Recognition of a Bacillales GNAT acetyltransferase by a nanobody

A tryptophan, offering a broad ring for packing and an indole nitrogen for hydrogen bonding, marked the site on this target, a GNAT family acetyltransferase from Bacillales. It lay in a loop that also carried an alanine and an aspartate. All structures here were computed, and every verdict on binding was a prediction from a modeled interface, not a measurement.

Target sequence: MGFTYRTDIPDMDEYYSLYQSTGWNADGLWTKEHMHMALKNSWHVLTVYEDNRLVASGRIVSDGVIQCYVCDMIVLPAYQKQGLGRVVMDQLINHCRSRGIRWIQLSSAQGKSGFYTQFGFQERPAGAPGMTLFL

Starting nanobody sequence: QVQLVESGGGLVQAGGSLRLSCAASGRLFGVTAMGWFRQAPGKEREFVAVVRLFGGSTDYAHSVKGRFTISRDNAKNTVYLQMNSLKPEDTAVYYCAVFKRYSPNLLEIYWGQGTQVTVSS

Predicted starting complex, target first:
Amino acid sequence: MGFTYRTDIPDMDEYYSLYQSTGWNADGLWTKEHMHMALKNSWHVLTVYEDNRLVASGRIVSDGVIQCYVCDMIVLPAYQKQGLGRVVMDQLINHCRSRGIRWIQLSSAQGKSGFYTQFGFQERPAGAPGMTLFL
Amino acid sequence: QVQLVESGGGLVQAGGSLRLSCAASGRLFGVTAMGWFRQAPGKEREFVAVVRLFGGSTDYAHSVKGRFTISRDNAKNTVYLQMNSLKPEDTAVYYCAVFKRYSPNLLEIYWGQGTQVTVSS
């Protein structure tokens, strides 16, 4: 209804602004240049605009064959709870399906797992947790 | 859990100096940065300074740049804030912050209990 969906790489400064709205980079670990390069190295990028303002995004890292990893699902706070995140996720899943990839993974942000279970994502069994190491 | 012990606050005349310290202990794997925030009565908590553990880079709020210096002792997991040329507007509760990262979208911030700094004119 006024949203434009794009798959090209967004403007560096505008994406940085969207990313910083999450609070995830409060330690300042990643620069806008890091974020831009991560987008360029992504298998697929989806961005959402309202009146030329970037308001949501998602991206996929993939080997193109076996699995897709969904990263950086972001919706600006003012646009949350309006179904936009669902549209973005639906489109990302459909892209994976259209490319014949059947295994989609992600790591949920704090408190957000309920959103993802609506799409059929399941938590790993307790005896086989996801593992993380941050160097 | 990460535990923080702050010290060094107090009452000082304008133009004076104070040095704050904050010792971190506990589960420190994944800590990427340590820093200081402050909160004056009736205002939001604001960033003051940060030092990143990898590479040692620092950043400062514009209002304190040139007057405050953040540093750390790697062996003691301790961060310091040297505050020189103090002004009455620096009066606030100063909070140590430790940033512990698990992934790009999961960063935990641990806060100290705060130490009062009061700068009299």

Numbering ran sequentially along each chain, without an antibody scheme. The tryptophan was target W24, approached by the binder's CDR3, while CDR1 and CDR2 met target D27. Each mutant was built on and compared with the incumbent, the best design so far. All changes were in the binder.

1. R101W and N105Y, both in CDR3, greatly reduced predicted binding. R101 had formed a salt bridge with target D27, hydrogen-bonded to the W24 backbone and packed against W30 and F134. N105 had lain against target W24 and A109 and bonded to the S107 backbone. The mutant could not be docked reliably, perhaps because the rings added bulk while removing the charge.

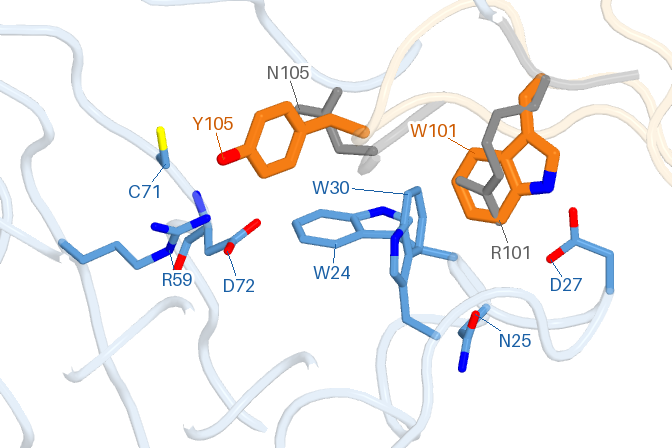
R101W and N105Y laid onto the earlier pose near target W24, D27 and D72, with old side chains gray, new ones orange and target residues blue. Each close-up shows one of several predicted models, with close polar atoms joined by dashes; the description keeps to bonds found in a majority of the models.

2. With G30N in CDR1 and L106H in CDR3, predicted affinity was higher. Binder position 30 made no lasting contact in either form, and position 106 only grazed target Q110 before and after. These contacts did not explain the gain. Both changes were kept in the new incumbent.

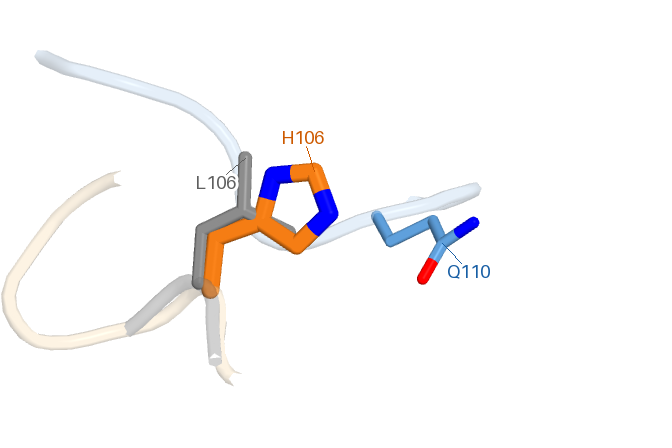
L106H beside target Q110.

3. The CDR3 changes P104G and E108N reduced predicted binding. P104 had rested on target W30, whereas glycine merely brushed F134, and position 108 had no steady partner either way. Binder R101 gained packing on target L29, but T32 lost it on F134. Removing proline probably cost both nonpolar surface and loop stiffness.

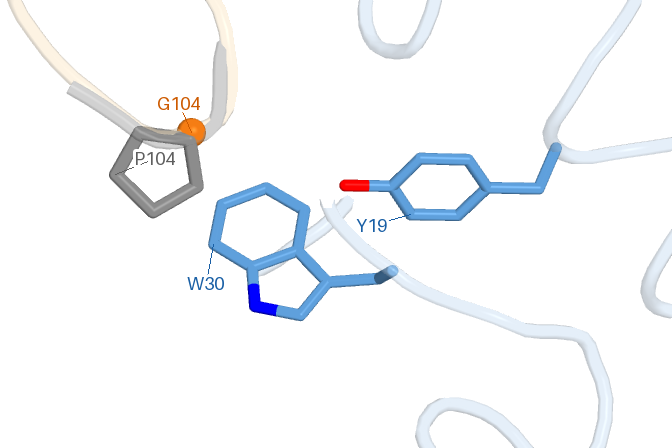
P104G near target Y19 and W30.

4. Predicted affinity was lower for R101H with P104I. Isoleucine preserved the packing on target W30. Histidine hydrogen-bonded to target D27 and lay against F134, but lacked arginine's salt bridge and its contacts with W24 and W30. A shorter, mostly neutral side chain seemed a partial substitute at best.

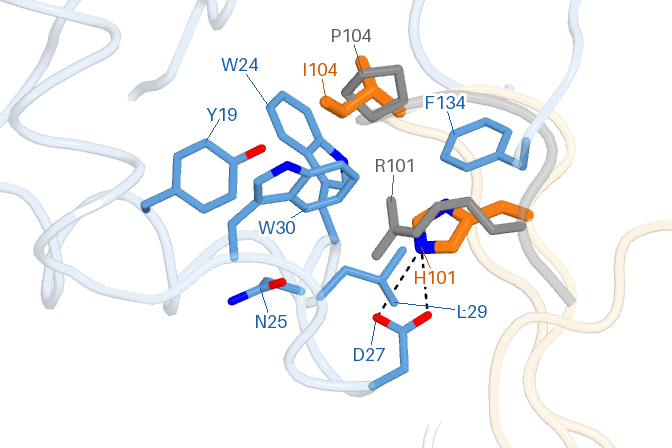
R101H and P104I among target W24, D27, W30 and F134.

5. Pairing P104G with L107Q, also in CDR3, reduced predicted binding. Glycine only skimmed the target's aromatic residues. L107 had covered target W24, A26 and D27, while glutamine packed on A26 alone and bonded to the W24 backbone. New hydrogen bonds from binder N30 and R101 apparently did not repay the lost packing.

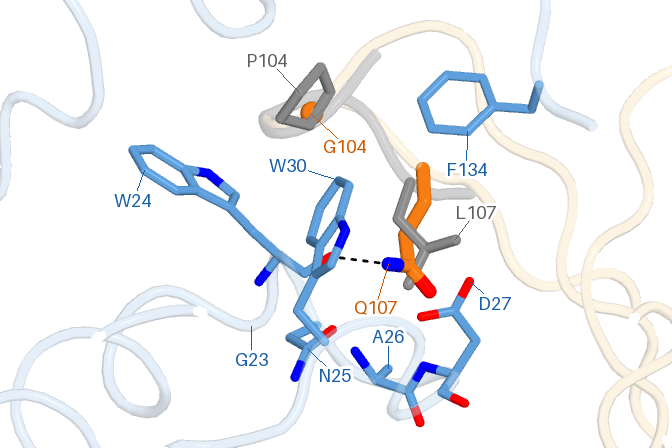
L107Q and P104G with target W24, A26, D27 and W30.

6. F54I in CDR2, together with H106E, gave lower predicted affinity. Position 54 went from grazing target L135 to packing on F134, and position 106 still only brushed Q110. The likelier cost lay elsewhere in CDR3: R101 and P104 both left target W30, and N105 traded its bond to the target S107 backbone for one to D72.

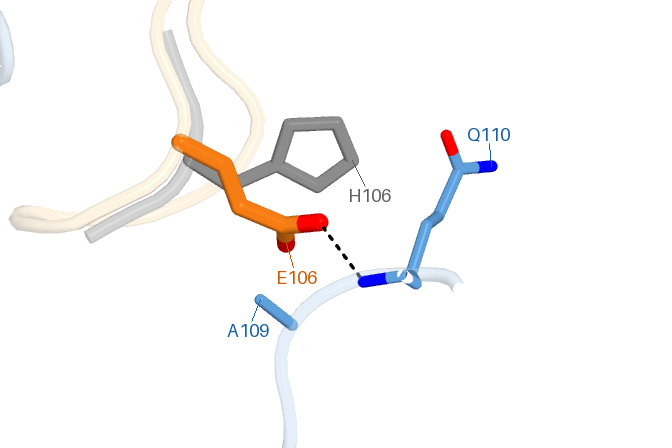
H106E beside target A109 and Q110.

7. Predicted binding was sharply reduced by R101Q and P104D. No dependable pose emerged. Glutamine could not reproduce the salt bridge to target D27, and aspartate put a charge where proline had met the W30 ring, so either change could have been responsible.

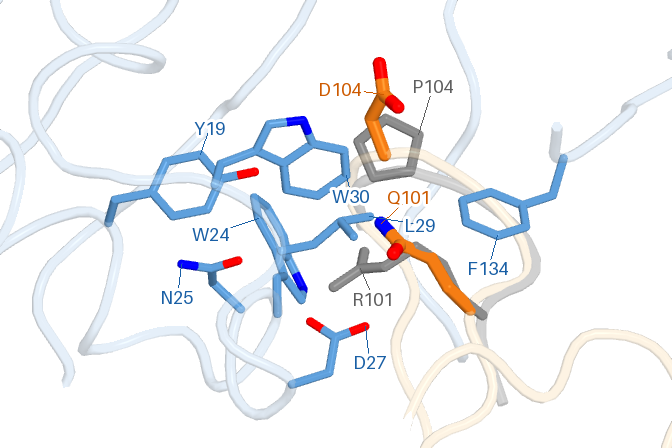
R101Q and P104D laid onto the earlier pose near target D27 and W30.

8. The mutant carrying P104N and N105S had lower predicted affinity. N104 hydrogen-bonded to target Y19 and D72 but gave up W30. S105 still packed on target W24, yet lost asparagine's contact with A109 and its hydrogen bonds to W24 and S107. The new polar links seemingly counted for less than those they replaced.

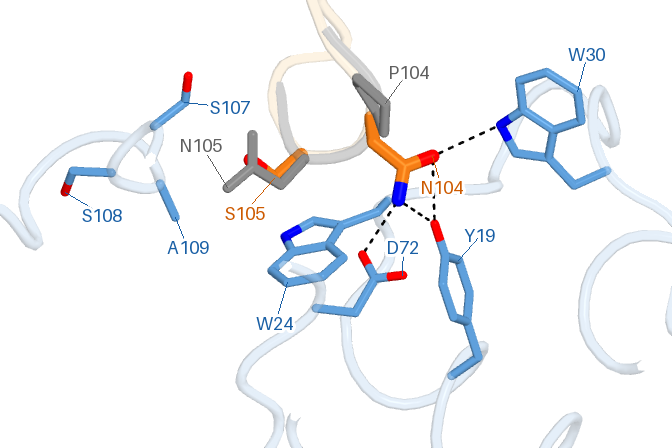
P104N and N105S among target Y19, W24, W30 and D72.

9. R101F with N105S left predicted binding much reduced. No convincing complex was modeled. Because N105S had been compatible with a pose in the previous mutant, suspicion fell on phenylalanine, which offered neither a charge for target D27 nor a side-chain donor for the W24 backbone.

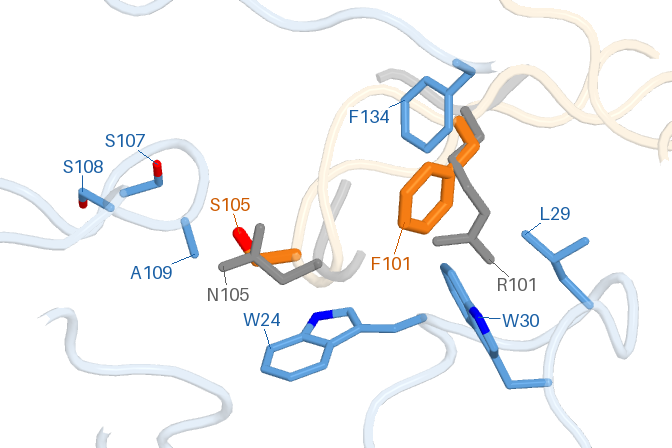
R101F and N105S near target W24, W30 and F134.

10. When R101Q was combined with N105Y, predicted affinity was far lower. The mutant found no reliable placement. It lacked both the charge facing target D27 and the compact amide beside W24, and the two losses could not be separated.

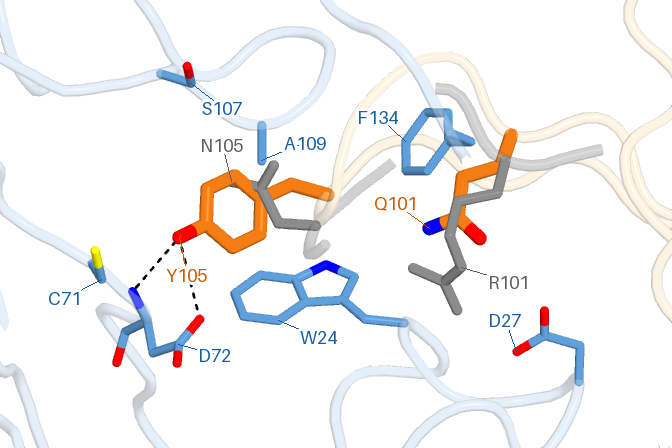
R101Q and N105Y near target W24, D27 and S107.

11. F99L and L107A, both in CDR3, strongly reduced predicted binding. F99 and L107 had together covered target A26 and D27, with L107 also reaching W24. With both side chains smaller, no pose could be trusted, suggesting that this stretch of loop needed substantial nonpolar cover.

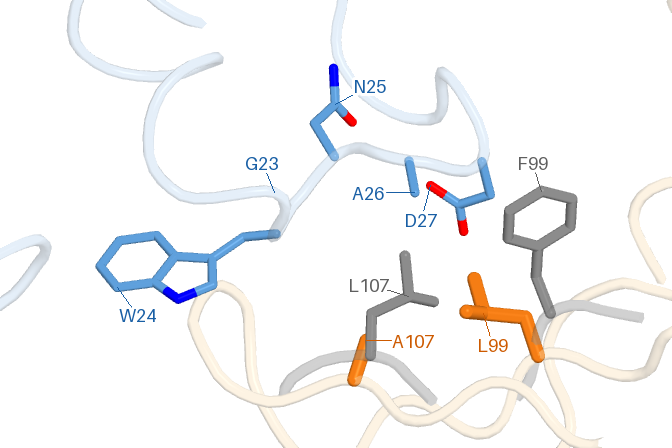
F99L and L107A along the target loop from G23 to D27.

12. Far lower predicted affinity followed the CDR3 changes Y102G and N105D. The mutant could not be placed with confidence. Y102 had bonded to target T132 through its backbone, which glycine retained but may have made too flexible. Aspartate lacked the amide donor with which N105 had presumably bound the target S107 backbone.

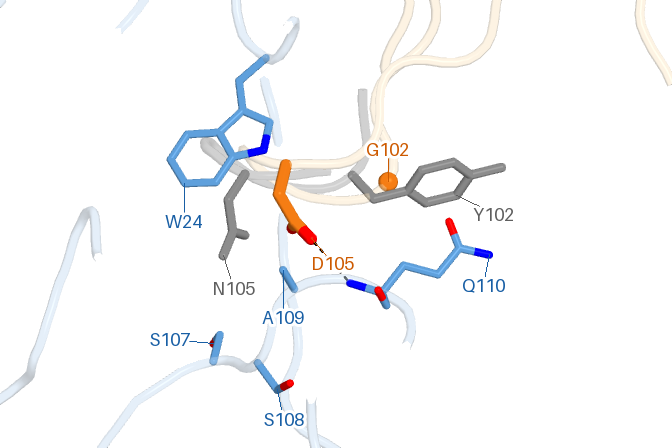
Y102G and N105D near target W24, S107 and A109.

13. Predicted binding was greatly reduced with N105L and L107F. Again there was no credible pose. Leucine could make no side-chain hydrogen bond, and phenylalanine may have been too bulky for the space beside target W24, A26 and D27. Added hydrophobicity was evidently not enough.

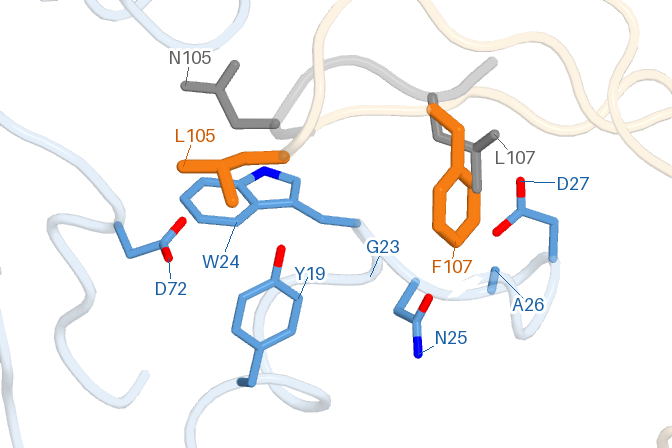
N105L and L107F laid onto the earlier pose near target W24, A26 and D27.

14. V50F in CDR2, with E108N, greatly improved predicted binding. Valine had made no steady contact, but phenylalanine packed on target G23 and A26, whose minimal side chains plausibly left room for a ring. Position 108 still had no regular partner. The pose shifted: binder T32 moved its packing from target F134 to D27, and A33 settled on A26 and D27, while R52 lost its bond to G28 and F99 left D27. This mutant became the incumbent, carrying both changes forward.

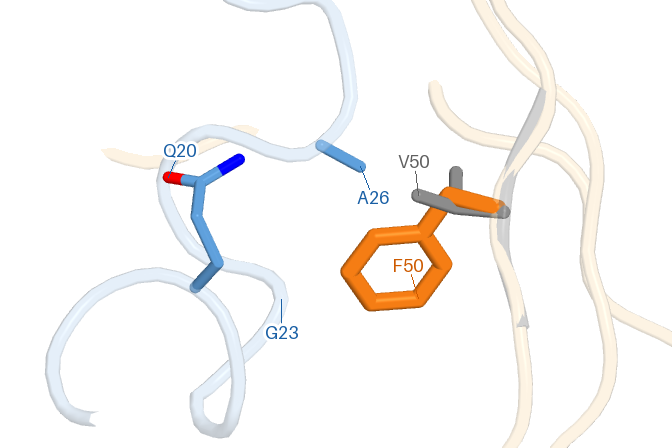
V50F with target Q20, G23 and A26, the old binder laid onto the new pose.

15. R101T and L107I made predicted affinity much lower. In the shifted pose, R101 had kept its salt bridge to target D27 and packed on L29, while L107 had lain along W24 to D27, bonding backbone to backbone with W24. The mutant had no dependable pose. Threonine was short and uncharged, and isoleucine's branching near the backbone may have disturbed the close fit.

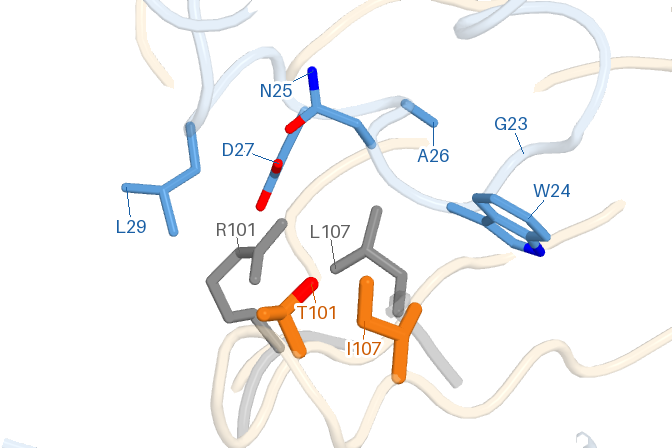
R101T and L107I laid onto the earlier pose near target W24, D27 and L29.

16. The reversion F50V, with F54I, sharply reduced predicted binding. Packing on target G23 and A26 vanished, and I54 only grazed F134 and L135, where F54 had had no steady contact. The pose shifted, and binder T32, A33, R52 and F99 returned to their earlier contacts. Since N108 was still present, this pointed to F50 as the main source of the earlier gain, although F54I kept the comparison from being clean.

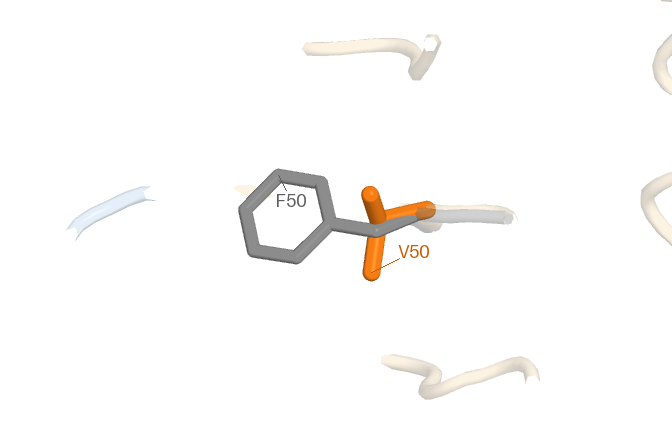
F50V, with the old binder laid onto the new pose and no target residue close enough to be drawn.

17. For F99I with N105G, predicted affinity was far lower. F99 had shared target G23 and A26 with F50, and N105 had packed on F134. No reliable pose remained, possibly because isoleucine covered the loop less well than a flat ring and glycine loosened CDR3.

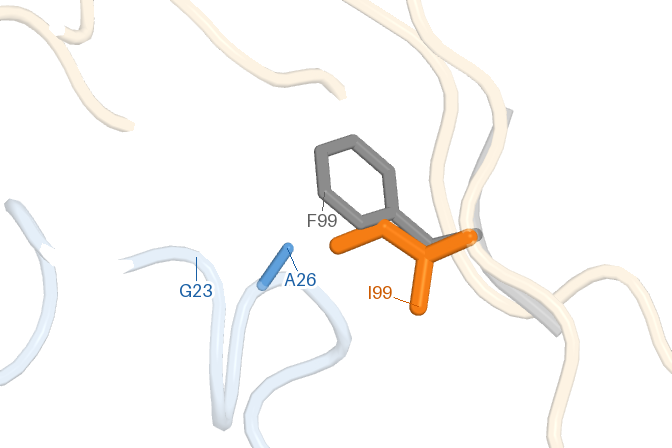
F99I laid onto the earlier pose beside target G23 and A26.

The best design overall was mutant 14, which carried G30N, V50F, L106H and E108N. Its interface was modeled confidently, and its predicted binding was greatly improved over the start.

Final nanobody sequence: QVQLVESGGGLVQAGGSLRLSCAASGRLFNVTAMGWFRQAPGKEREFVAFVRLFGGSTDYAHSVKGRFTISRDNAKNTVYLQMNSLKPEDTAVYYCAVFKRYSPNHLNIYWGQGTQVTVSS

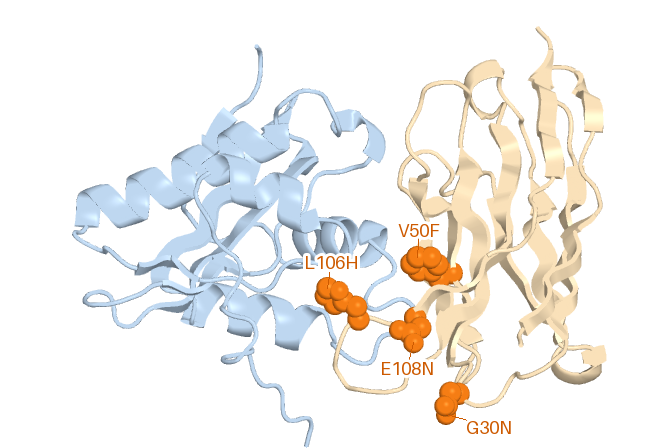
The final complex, with the target pale blue, the binder pale orange and side chains differing from the start shown as orange spheres.

The predictions favored a binder that enclosed the target loop from G23 to D27. Aromatic rings at binder positions 50 and 99 covered target G23 and A26, leucine at 107 lay along W24 to D27, and arginine at 101 paired with D27, supported by hydrogen bonds from T32 and R52. Proline at 104 and asparagine at 105 were preferred beside target F134, and H106 packed on W24. Framework contacts, including a salt bridge from binder E44 to target K81, extended the interface but were never varied. Since all changes came in pairs, these preferences remained inferences. The predictions argued against removing the charge at 101, shrinking the side chains at 50 or 99, replacing L107, or putting glycine or acidic residues at 104 and 105.